This site on small ubiquitin-related modifier (SUMO) posed a problem of mixed chemistry. Hydrophobic side chains on a strand and a neighbouring helix lay among lysines, arginines and polar loops, so an antibody had to cover a greasy surface without leaving buried charges unpaired.

Target sequence: MSATQEEDKKPGEQGGAHINLKVKGQDGNEVFFRIKRSTQLKKLMNAYCDRQSVDFNSIAFLFDGRRLRAEQTPDELDMEDGDEIDAMLHQTGGGGANGLNLLCI

Starting antibody Fv: VH: EVQLVESGGGLVQPGGSLRLSCAASGFTYNYAWTHWVRQAPGKGLEWVASIFWAINDTSYADSVKGRFTISADTSKNTAYLQMNSLRAEDTAVYYCAREKFEYPLSGGAFEYWGQGTLVTVSS VL: DIQMTQSPSSLSASVGDRVTITCRASQSIGNYLAWYQQKPGKAPKLLIYSASSLASGVPSRFSGSRSGTDFTLTISSLQPEDFATYYCQQTYSDPYTFGQGTKVEIK

Predicted structure:
């Protein structure tokens, strides 16, 4: 029998561990990040926006339906390996001729 | 095919400097962890440093902190290890390695390795 | 730092033997454990990731398992190409420490 209850404690010690996080856009596109549990999510958010060529202030990031703040860390939010962050465009899309402007405010 | 090629090894005197390069083809460095691992002659493997380019997240073994700097140049798809204040105990084959970025993720395991480059620190 | 204690340091075996190598972490690391094979003059090759998942292109005679902080690499039927040095590595947190290695030699 495995000792799962004792040996499967969440690895949540003082920012040493890395976890894999998935950022899912409204189009279903997924980007994966492996970051330290102590890393401020601002770094992940900036990297995501750079990859998608959008302004940082045009995207809201959600975890468990709640808006993430740039200063928060995976440790503070008790995130686990494989957790999903939703990336949502602040403004409703649809009107602009410029695709980048649709992804910005 | 994914390939990693190290270069820049050689003979250097104690206190000297070298810069190692790890050129990648078949994927980009931006969105996966890149590592340097060394192996002294006849010894085991020792992790040295890591970088995640997209967020400039770096970490170093205590034995090299303050002396070595890991960096990357996305335009050349190349990672670097700047080694300063070299000591005899830094003599090793230096490998670069990379984690798998695409699904299924490898839990931080080093999927891809270069061939290694020899650094000899000797008077 | 997380210490990885690997045993045995070396072993002698014959083709067809079942070989077991163990690795113990000094603290909980979950499934963040990799196994590598290294032949003389060559870079390490990933065999097992996440404690038990077989890496791409690795023969099915290799398997990994975990019980708490104890990890096992098993070669079910040793082949001539399997004589090498094997390393475990924890990938949980920096420094990403390796075991000292296990040399598998022909008997």
């Amino acid at each position: 029998m495995s000792a799962t209850q004792e040996e499967d404690k969440k690895p949540g010690e003082q920012g040493g561990a890395h976890i894999n996080l998935k950022v899912k856009g409204q189009d279903g596109n997924e980007v994966f990040f492996r970051i330290k549990r102590s890393t401020q999510l601002k770094k992940l958010m900036n990297a995501y926006c750079d990859r998608q060529s959008v302004d940082f202030n045009s995207i809201a990031f959600l975890f468990d339906g709640r808006r993430l703040r740039a200063e928060q860390t995976p440790d503070e939010l008790d995130m686990e390996d494989g957790d999903e962050i939703d990336a949502m465009l602040h403004q409703t899309g649809g009107g602009g001729a410029n695709g980048l402007n649709l992804l910005c405010i | 095919e994914v390939q990693l090629v190290e270069s820049g090894g050689g003979l250097v005197q104690p206190g000297g400097s070298l810069r190692l390069s790890c050129a990648a083809s078949g994927f980009t460095y931006n969105y996966a962890w890149t590592h340097w691992v060394r192996q002294a002659p006849g010894k085991g493997l020792e992790w040295v440093a890591s970088i995640f380019w997209a967020i400039n997240d770096t970490s170093y073994a205590d034995s090299v902190k303050g002396r070595f700097t890991i960096s990357a140049d996305t335009s050349k798809n190349t990672a670097y290890l700047q080694m300063n204040s070299l000591r005899a105990e830094d003599t090793a084959v230096y490998y670069c390695a990379r984690e798998k970025f695409e699904y299924p993720l490898s839990g931080g395991a080093f999927e891809y390795w270069g061939q290694g480059t020899l650094v000899t620190v000797s008077s | 730092d997380i210490q990885m204690t690997q045993s045995p340091s070396s072993l002698s075996a014959s083709v067809g033997d079942r070989v077991t190598i163990t690795c113990r972490a000094s603290q909980s690391i979950g499934n963040y454990l990799a196994w590598y094979q290294q032949k003389p003059g060559k870079a390490p090759k990933l065999l097992i990731y996440s404690a038990s998942s077989l890496a791409s292109g690795v023969p099915s005679r290799f398997s990994g398992s975990r019980s708490g902080t104890d990890f096992t690499l098993t070669i079910s039927s040793l082949q001539p190409e399997d004589f090498a040095t094997y390393y475990c590595q924890q990938t949980y947190s920096d420094p990403y420490t390796f075991g000292q290695g296990t040399k598998v030699e022909i008997k």

HC and LC denote the antibody's heavy and light chains, each numbered sequentially. All structures and effects came from a structure prediction model, and real binding may differ. The starting design, which served as the first reference, had no reliable pose on the target.

## Variant 1

HC E99K reversed a charge in CDR-H3, and LC S93L made CDR-L3 more hydrophobic. Without a settled pose, neither original residue had identifiable partners. Predicted binding was reduced, and the antibody remained unplaced.

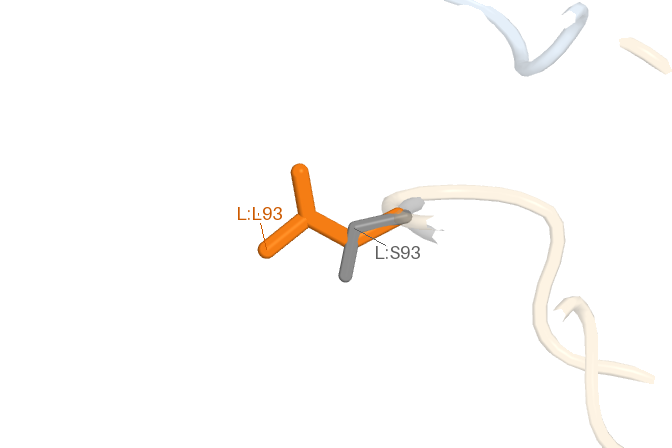
LC S93L, with the old binder overlaid on the new pose, the old side chain gray and the new orange; target residues, otherwise blue, are too distant to appear. Dashes in these pictures mark polar contacts in a single prediction; the text counts only contacts that most of the models share.

## Variant 2

HC W33E exchanged a CDR-H1 aromatic for an acid, while LC S28K added a positive charge to CDR-L1. The old contacts were unknown. This was a poorer predicted binder, with no dependable pose to explain why.

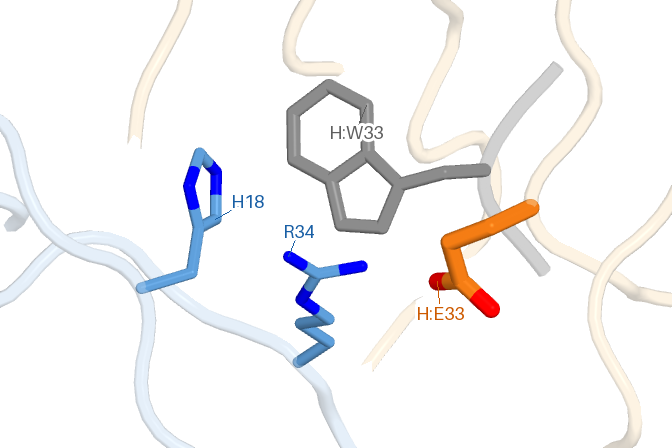
HC W33E beside target His18 and Arg34.

## Variant 3

HC Y31F removed a hydroxyl from CDR-H1, and HC I55P constrained the CDR-H2 backbone, both at positions without assigned contacts. The modelled interaction got weaker. No clear pose emerged, and the two effects could not be separated.

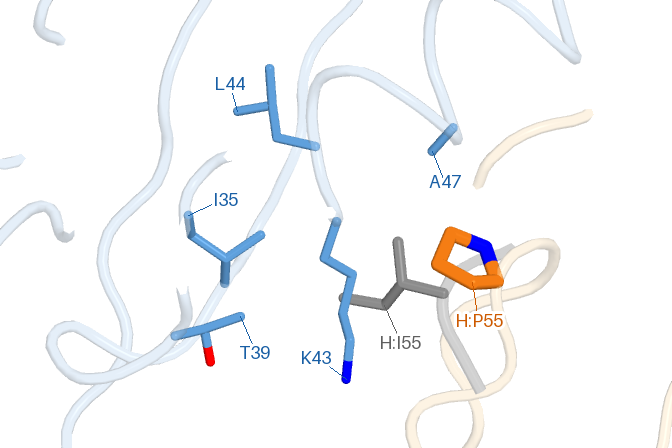
HC I55P with target Ile35, Thr39 and Lys43.

## Variant 4

Two conservative CDR-H2 mutations came together: HC I55L moved a side-chain branch, and HC D57N removed a charge. The original partners were undefined. The pair was predicted to weaken binding, and the placement stayed uncertain.

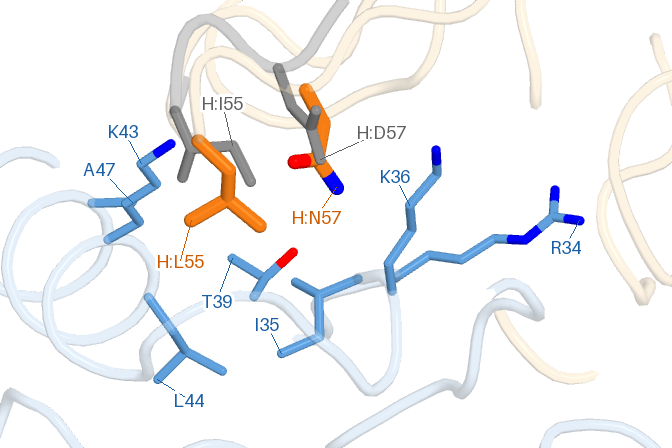
HC I55L and D57N near target Ile35, Lys36 and Lys43.

## Variant 5

HC S59A took the hydroxyl from a CDR-H2 serine with no known partner. Predicted binding was essentially unchanged, so the reference was retained. The alanine made no persistent contact with the target.

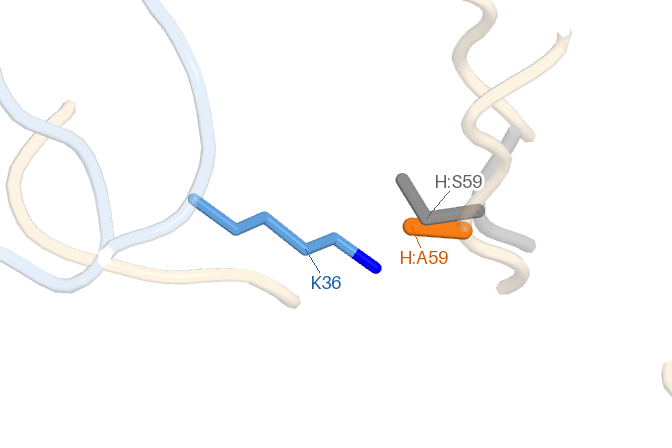
HC S59A beside target Lys36.

## Variant 6

HC W33E was tried alone, with the tryptophan's contacts still unresolved. It was predicted to be damaging. The variant had no reliable pose either, but the result suggested that this position suited a large aromatic ring better than a carboxylate.

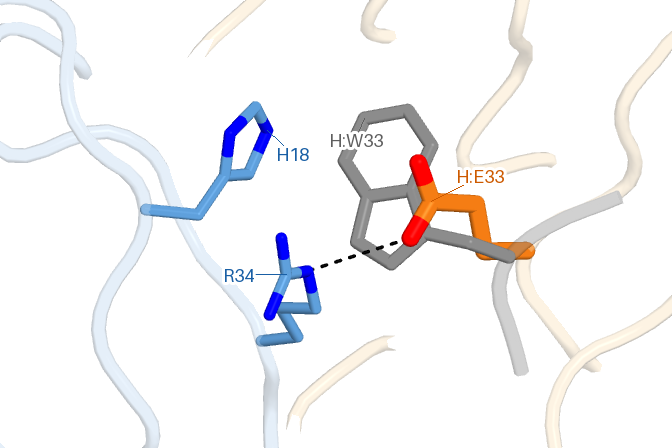
HC W33E with target His18 and Arg34.

## Variant 7

HC D57Q replaced the CDR-H2 acid with a longer amide, and LC Q27Y put a ring into CDR-L1. Neither old residue could be placed against the target. Predicted binding was reduced, again without a settled pose. Both variants lacking HC Asp57 had now lost ground, hinting that its charge mattered, although each carried a second mutation.

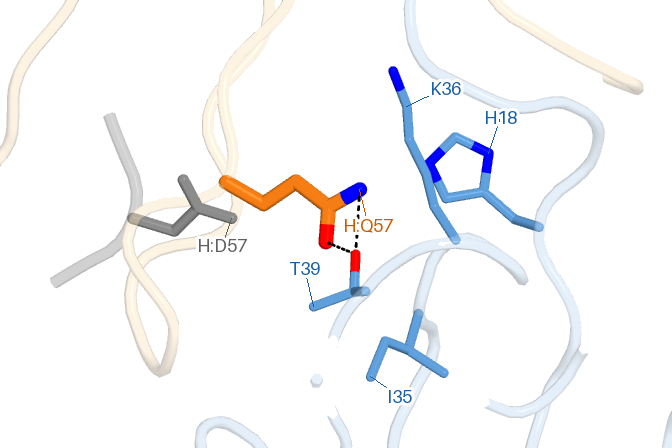
HC D57Q near target Ile35, Lys36 and Thr39.

## Variant 8

LC D94W substituted a bulky aromatic for a CDR-L3 aspartate whose contacts were undetermined. The mutation was predicted to be tolerated and was not carried forward. The tryptophan rested against target His18 without evident benefit.

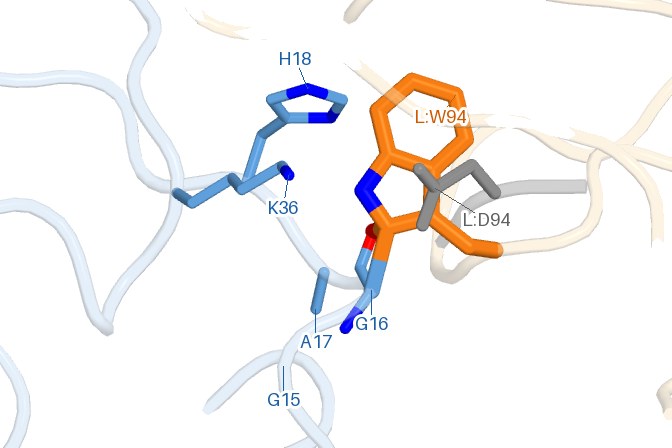
LC D94W alongside target Gly16, Ala17 and His18.

## Variant 9

HC Y103G and P104G stripped a ring and a backbone constraint from CDR-H3, where no contacts had been established. The modelled interaction stayed about the same, as did the reference. Neither glycine held a steady contact. An unsettled reference may simply have had little to lose.

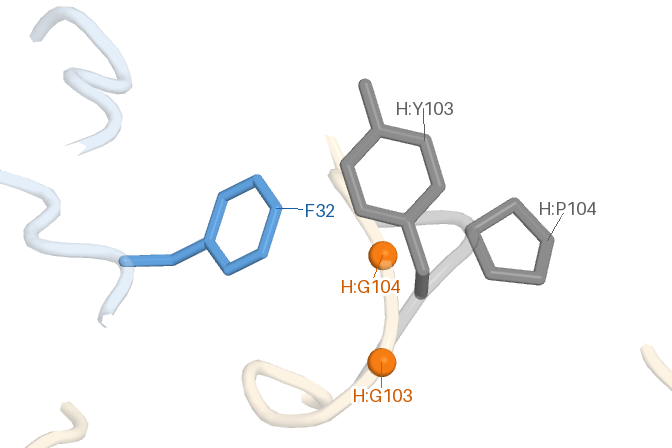
HC Y103G and P104G beside target Phe32.

## Variant 10

HC F52W enlarged a CDR-H2 aromatic with no defined partners. The result was a poorer predicted binder. The larger ring may have been hard to accommodate, but there was no trustworthy pose to confirm this.

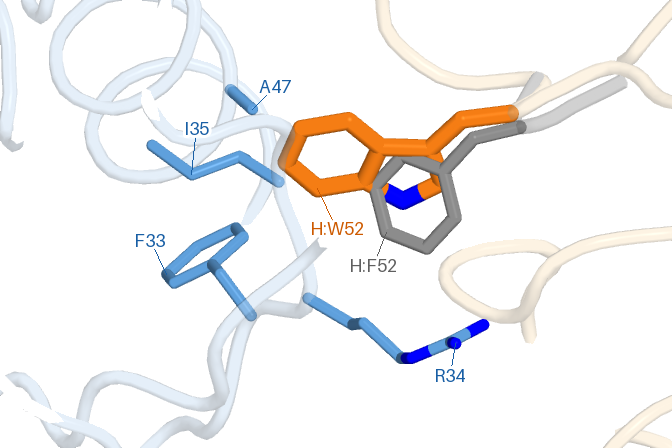
HC F52W near target Phe33, Arg34 and Ile35.

## Variant 11

HC G108E introduced an acid into CDR-H3, and LC Y92L replaced a CDR-L3 ring with an aliphatic side chain. What the original residues touched was unclear. Together they were predicted to weaken binding, and the complex remained unresolved.

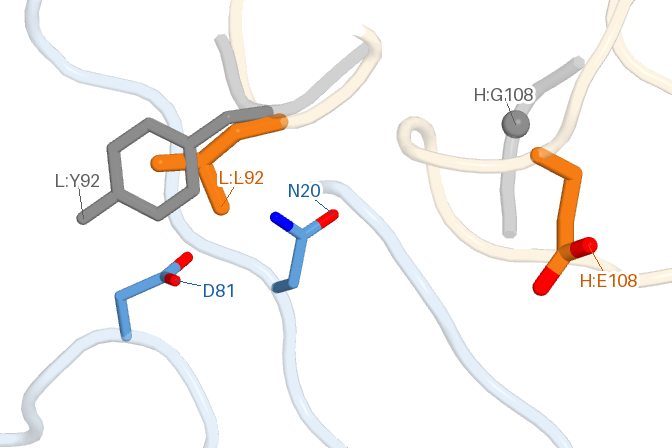
HC G108E and LC Y92L with target Asn20 and Asp81, the old binder overlaid on the new pose.

## Variant 12

HC G107P replaced a flexible CDR-H3 glycine, again without assigned contacts, with proline. Predicted binding was greatly improved, and this variant became the reference.

The antibody now had a defined pose, yet the proline itself made no lasting contact with the target. Glycine allows many backbone conformations, whereas proline's ring permits few. The mutation therefore probably helped by holding the loop in a shape that presented its neighbours to the target.

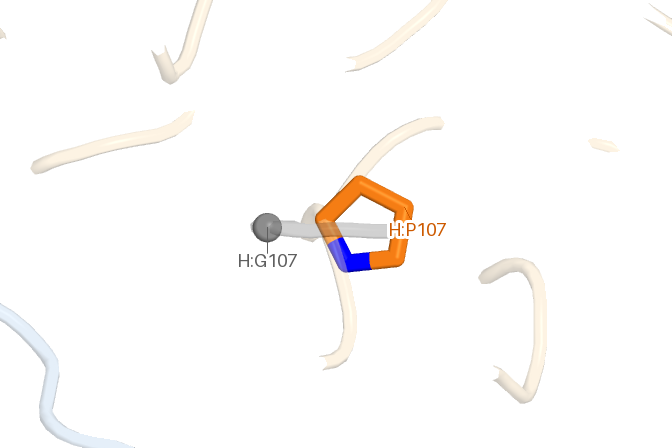
HC G107P, with no target residue near enough to be drawn.

## Variant 13

HC Y31F was paired with LC G30S in CDR-L1. The tyrosine had leaned on target Arg51, and the glycine had only grazed target Pro11. The modelled interaction got stronger, and both mutations entered the reference.

HC Phe31 kept the contact with target Arg51 and also met target Val31, Phe33 and Ala47, while LC Ser30 had no steady partner. Losing the hydroxyl plausibly let the ring settle into this hydrophobic patch, although neither mutation was tested alone. The loss in variant 3, which also contained Y31F, came with a different companion mutation and an unsettled reference.

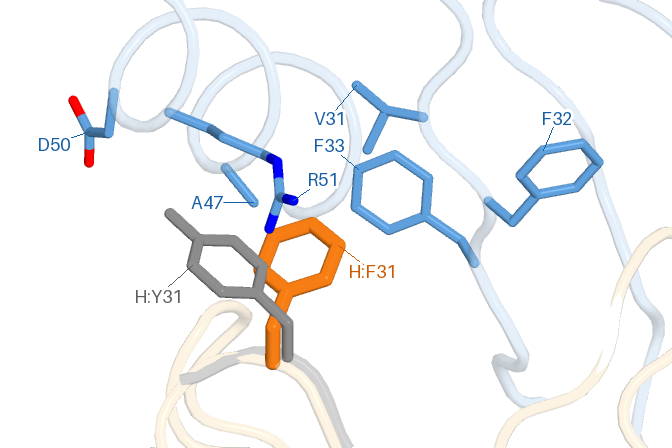
HC Y31F among target Val31, Phe33, Ala47 and Arg51.

## Variant 14

HC I55L was combined with HC P104G. The isoleucine had lain against target Ile35 and Lys43, and the proline against target Phe32. Predicted binding was sharply reduced.

HC Leu55 kept both partners and added target Phe33, but HC Gly104 merely brushed target Phe32. Nearby, HC Phe52 lost target Ile35, HC Tyr103 lost target Phe32, and HC Leu105 moved from target Asp81 to Phe32. A looser CDR-H3 could explain much of this, with P104G mattering more than in variant 9 because there was now a pose to disturb. I55L, also present in variant 4, could have contributed.

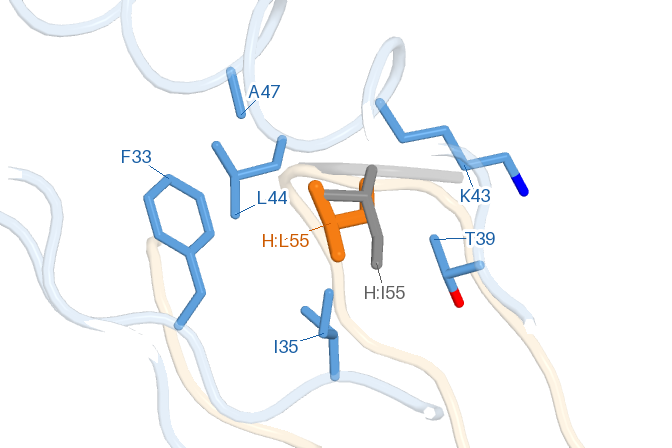
HC I55L with target Phe33, Ile35 and Lys43.

## Variant 15

LC D94E lengthened an acid that had lightly touched target Gly15, Gly16 and Lys36. The mutation was predicted to be damaging. The glutamate lay against target His18, as the tolerated tryptophan had in variant 8. That contact alone apparently offered no advantage, and it did not explain the loss.

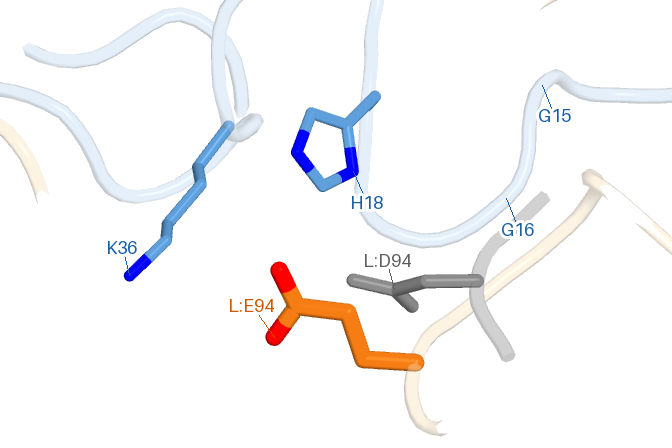
LC D94E near target Gly15, Gly16, His18 and Lys36.

## Variant 16

HC L105F placed an aromatic ring where a CDR-H3 leucine had fitted against target Asn20 and Asp81. The modelled interaction got much weaker. The phenylalanine touched target Asn20 and Gly82, and the pose shifted. This polar corner probably could not take the broader, more rigid side chain without displacing the antibody.

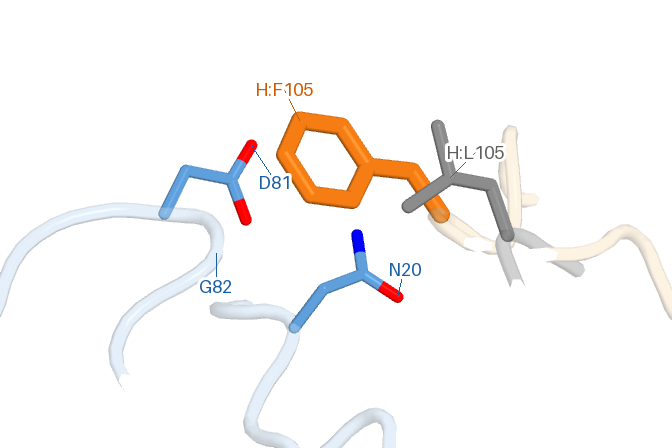
HC L105F beside target Asn20, Asp81 and Gly82.

## Variant 17

HC G108E, this time alone, replaced a glycine that had just reached target Arg34. The variant was a far poorer predicted binder, and the defined pose was lost. An acid near an arginine can form a salt bridge, but only if it fits. Here the loop probably needed glycine's small size or backbone freedom, which would also agree with variant 11.

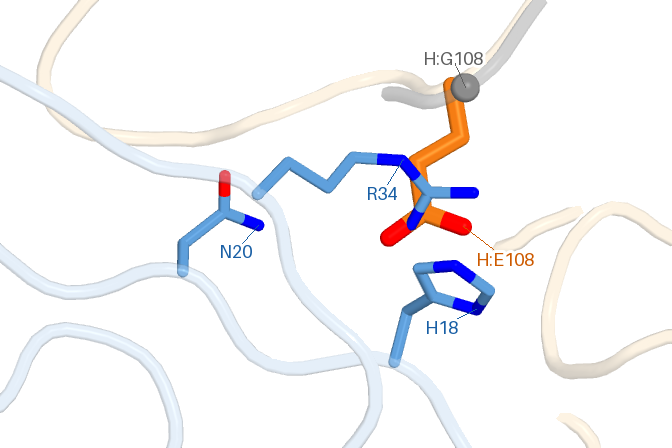
HC G108E overlaid on the earlier design's pose, with target His18, Asn20 and Arg34.

## Variant 18

LC Y96R put a positive charge in CDR-L3, replacing a tyrosine that had both packed against and hydrogen-bonded to target His18. It was predicted to strengthen binding and was carried forward.

The arginine kept a hydrogen bond to target His18 but sat near the like charge of target Arg34, which lost its salt bridge to HC Glu99. In exchange, the backbone of HC Ser106 hydrogen-bonded to target Arg34, and LC Asp94 gained packing and a hydrogen bond with target His18. The rearranged polar network may have outweighed the electrostatic cost.

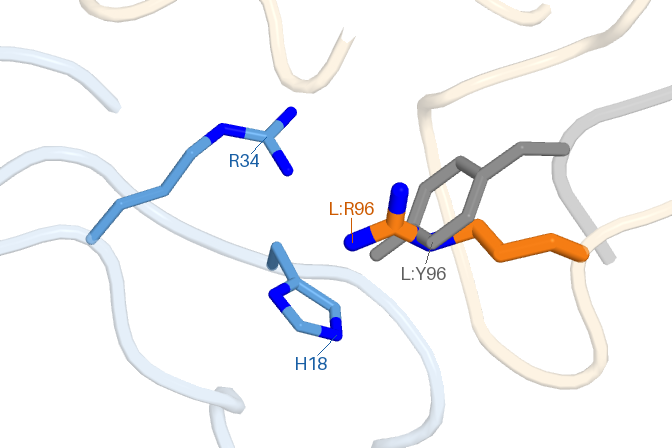
LC Y96R with target His18 and Arg34.

## What the predictions favored

Variant 18 was the best design, a far better predicted binder than the start, with a confidently modelled interface. It carried HC Y31F and G107P together with LC G30S and Y96R.

Final sequence: VH: EVQLVESGGGLVQPGGSLRLSCAASGFTYNFAWTHWVRQAPGKGLEWVASIFWAINDTSYADSVKGRFTISADTSKNTAYLQMNSLRAEDTAVYYCAREKFEYPLSPGAFEYWGQGTLVTVSS VL: DIQMTQSPSSLSASVGDRVTITCRASQSISNYLAWYQQKPGKAPKLLIYSASSLASGVPSRFSGSRSGTDFTLTISSLQPEDFATYYCQQTYSDPRTFGQGTKVEIK

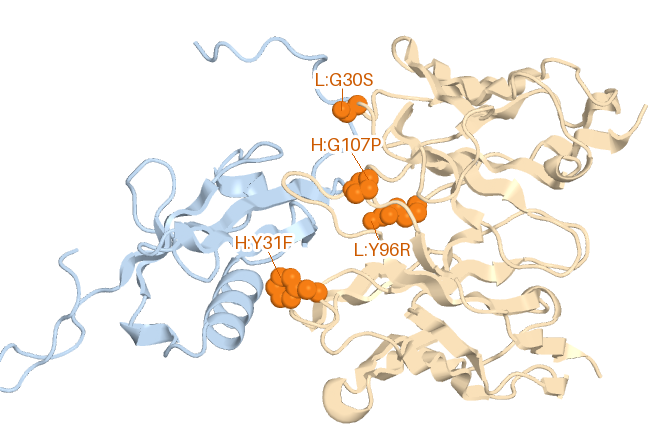
The whole final complex, with the target pale blue, the binder pale orange and the side chains that differ from the start as orange spheres.

The predictions favored aromatic rings over the target's hydrophobic strand and helix. HC Phe31 covered target Val31, Phe33 and Ala47, HC Phe52 met target Phe33 and Ile35, and HC Phe101 and Tyr103 shared target Phe32. HC Trp33 lay against target His18 and Lys36 and hydrogen-bonded to the backbone of target Arg34.

Around that patch, the favored partners were polar. HC Asp57 formed salt bridges with target Lys36 and Lys43, and LC Tyr32 hydrogen-bonded to target Asn20 and Asp81. LC Asp94 and Arg96 engaged target His18, while backbone groups of HC Ser106 and LC Thr91 held target Arg34. Several of these roles were read from the final model without being tested individually.

In CDR-H3, the predictions favored proline at HC 107, leucine at HC 105 and glycine at HC 108. They argued against glutamate at HC 33, HC 108 or LC 94, and against added bulk at HC 52 or HC 105. Less certainly, they also disfavored removing the acid at HC 57 or disturbing HC Ile55 and Pro104. The largest predicted gain came from a residue with no steady target contact, which suggested that this site rewarded a well-shaped loop as well as well-matched side chains.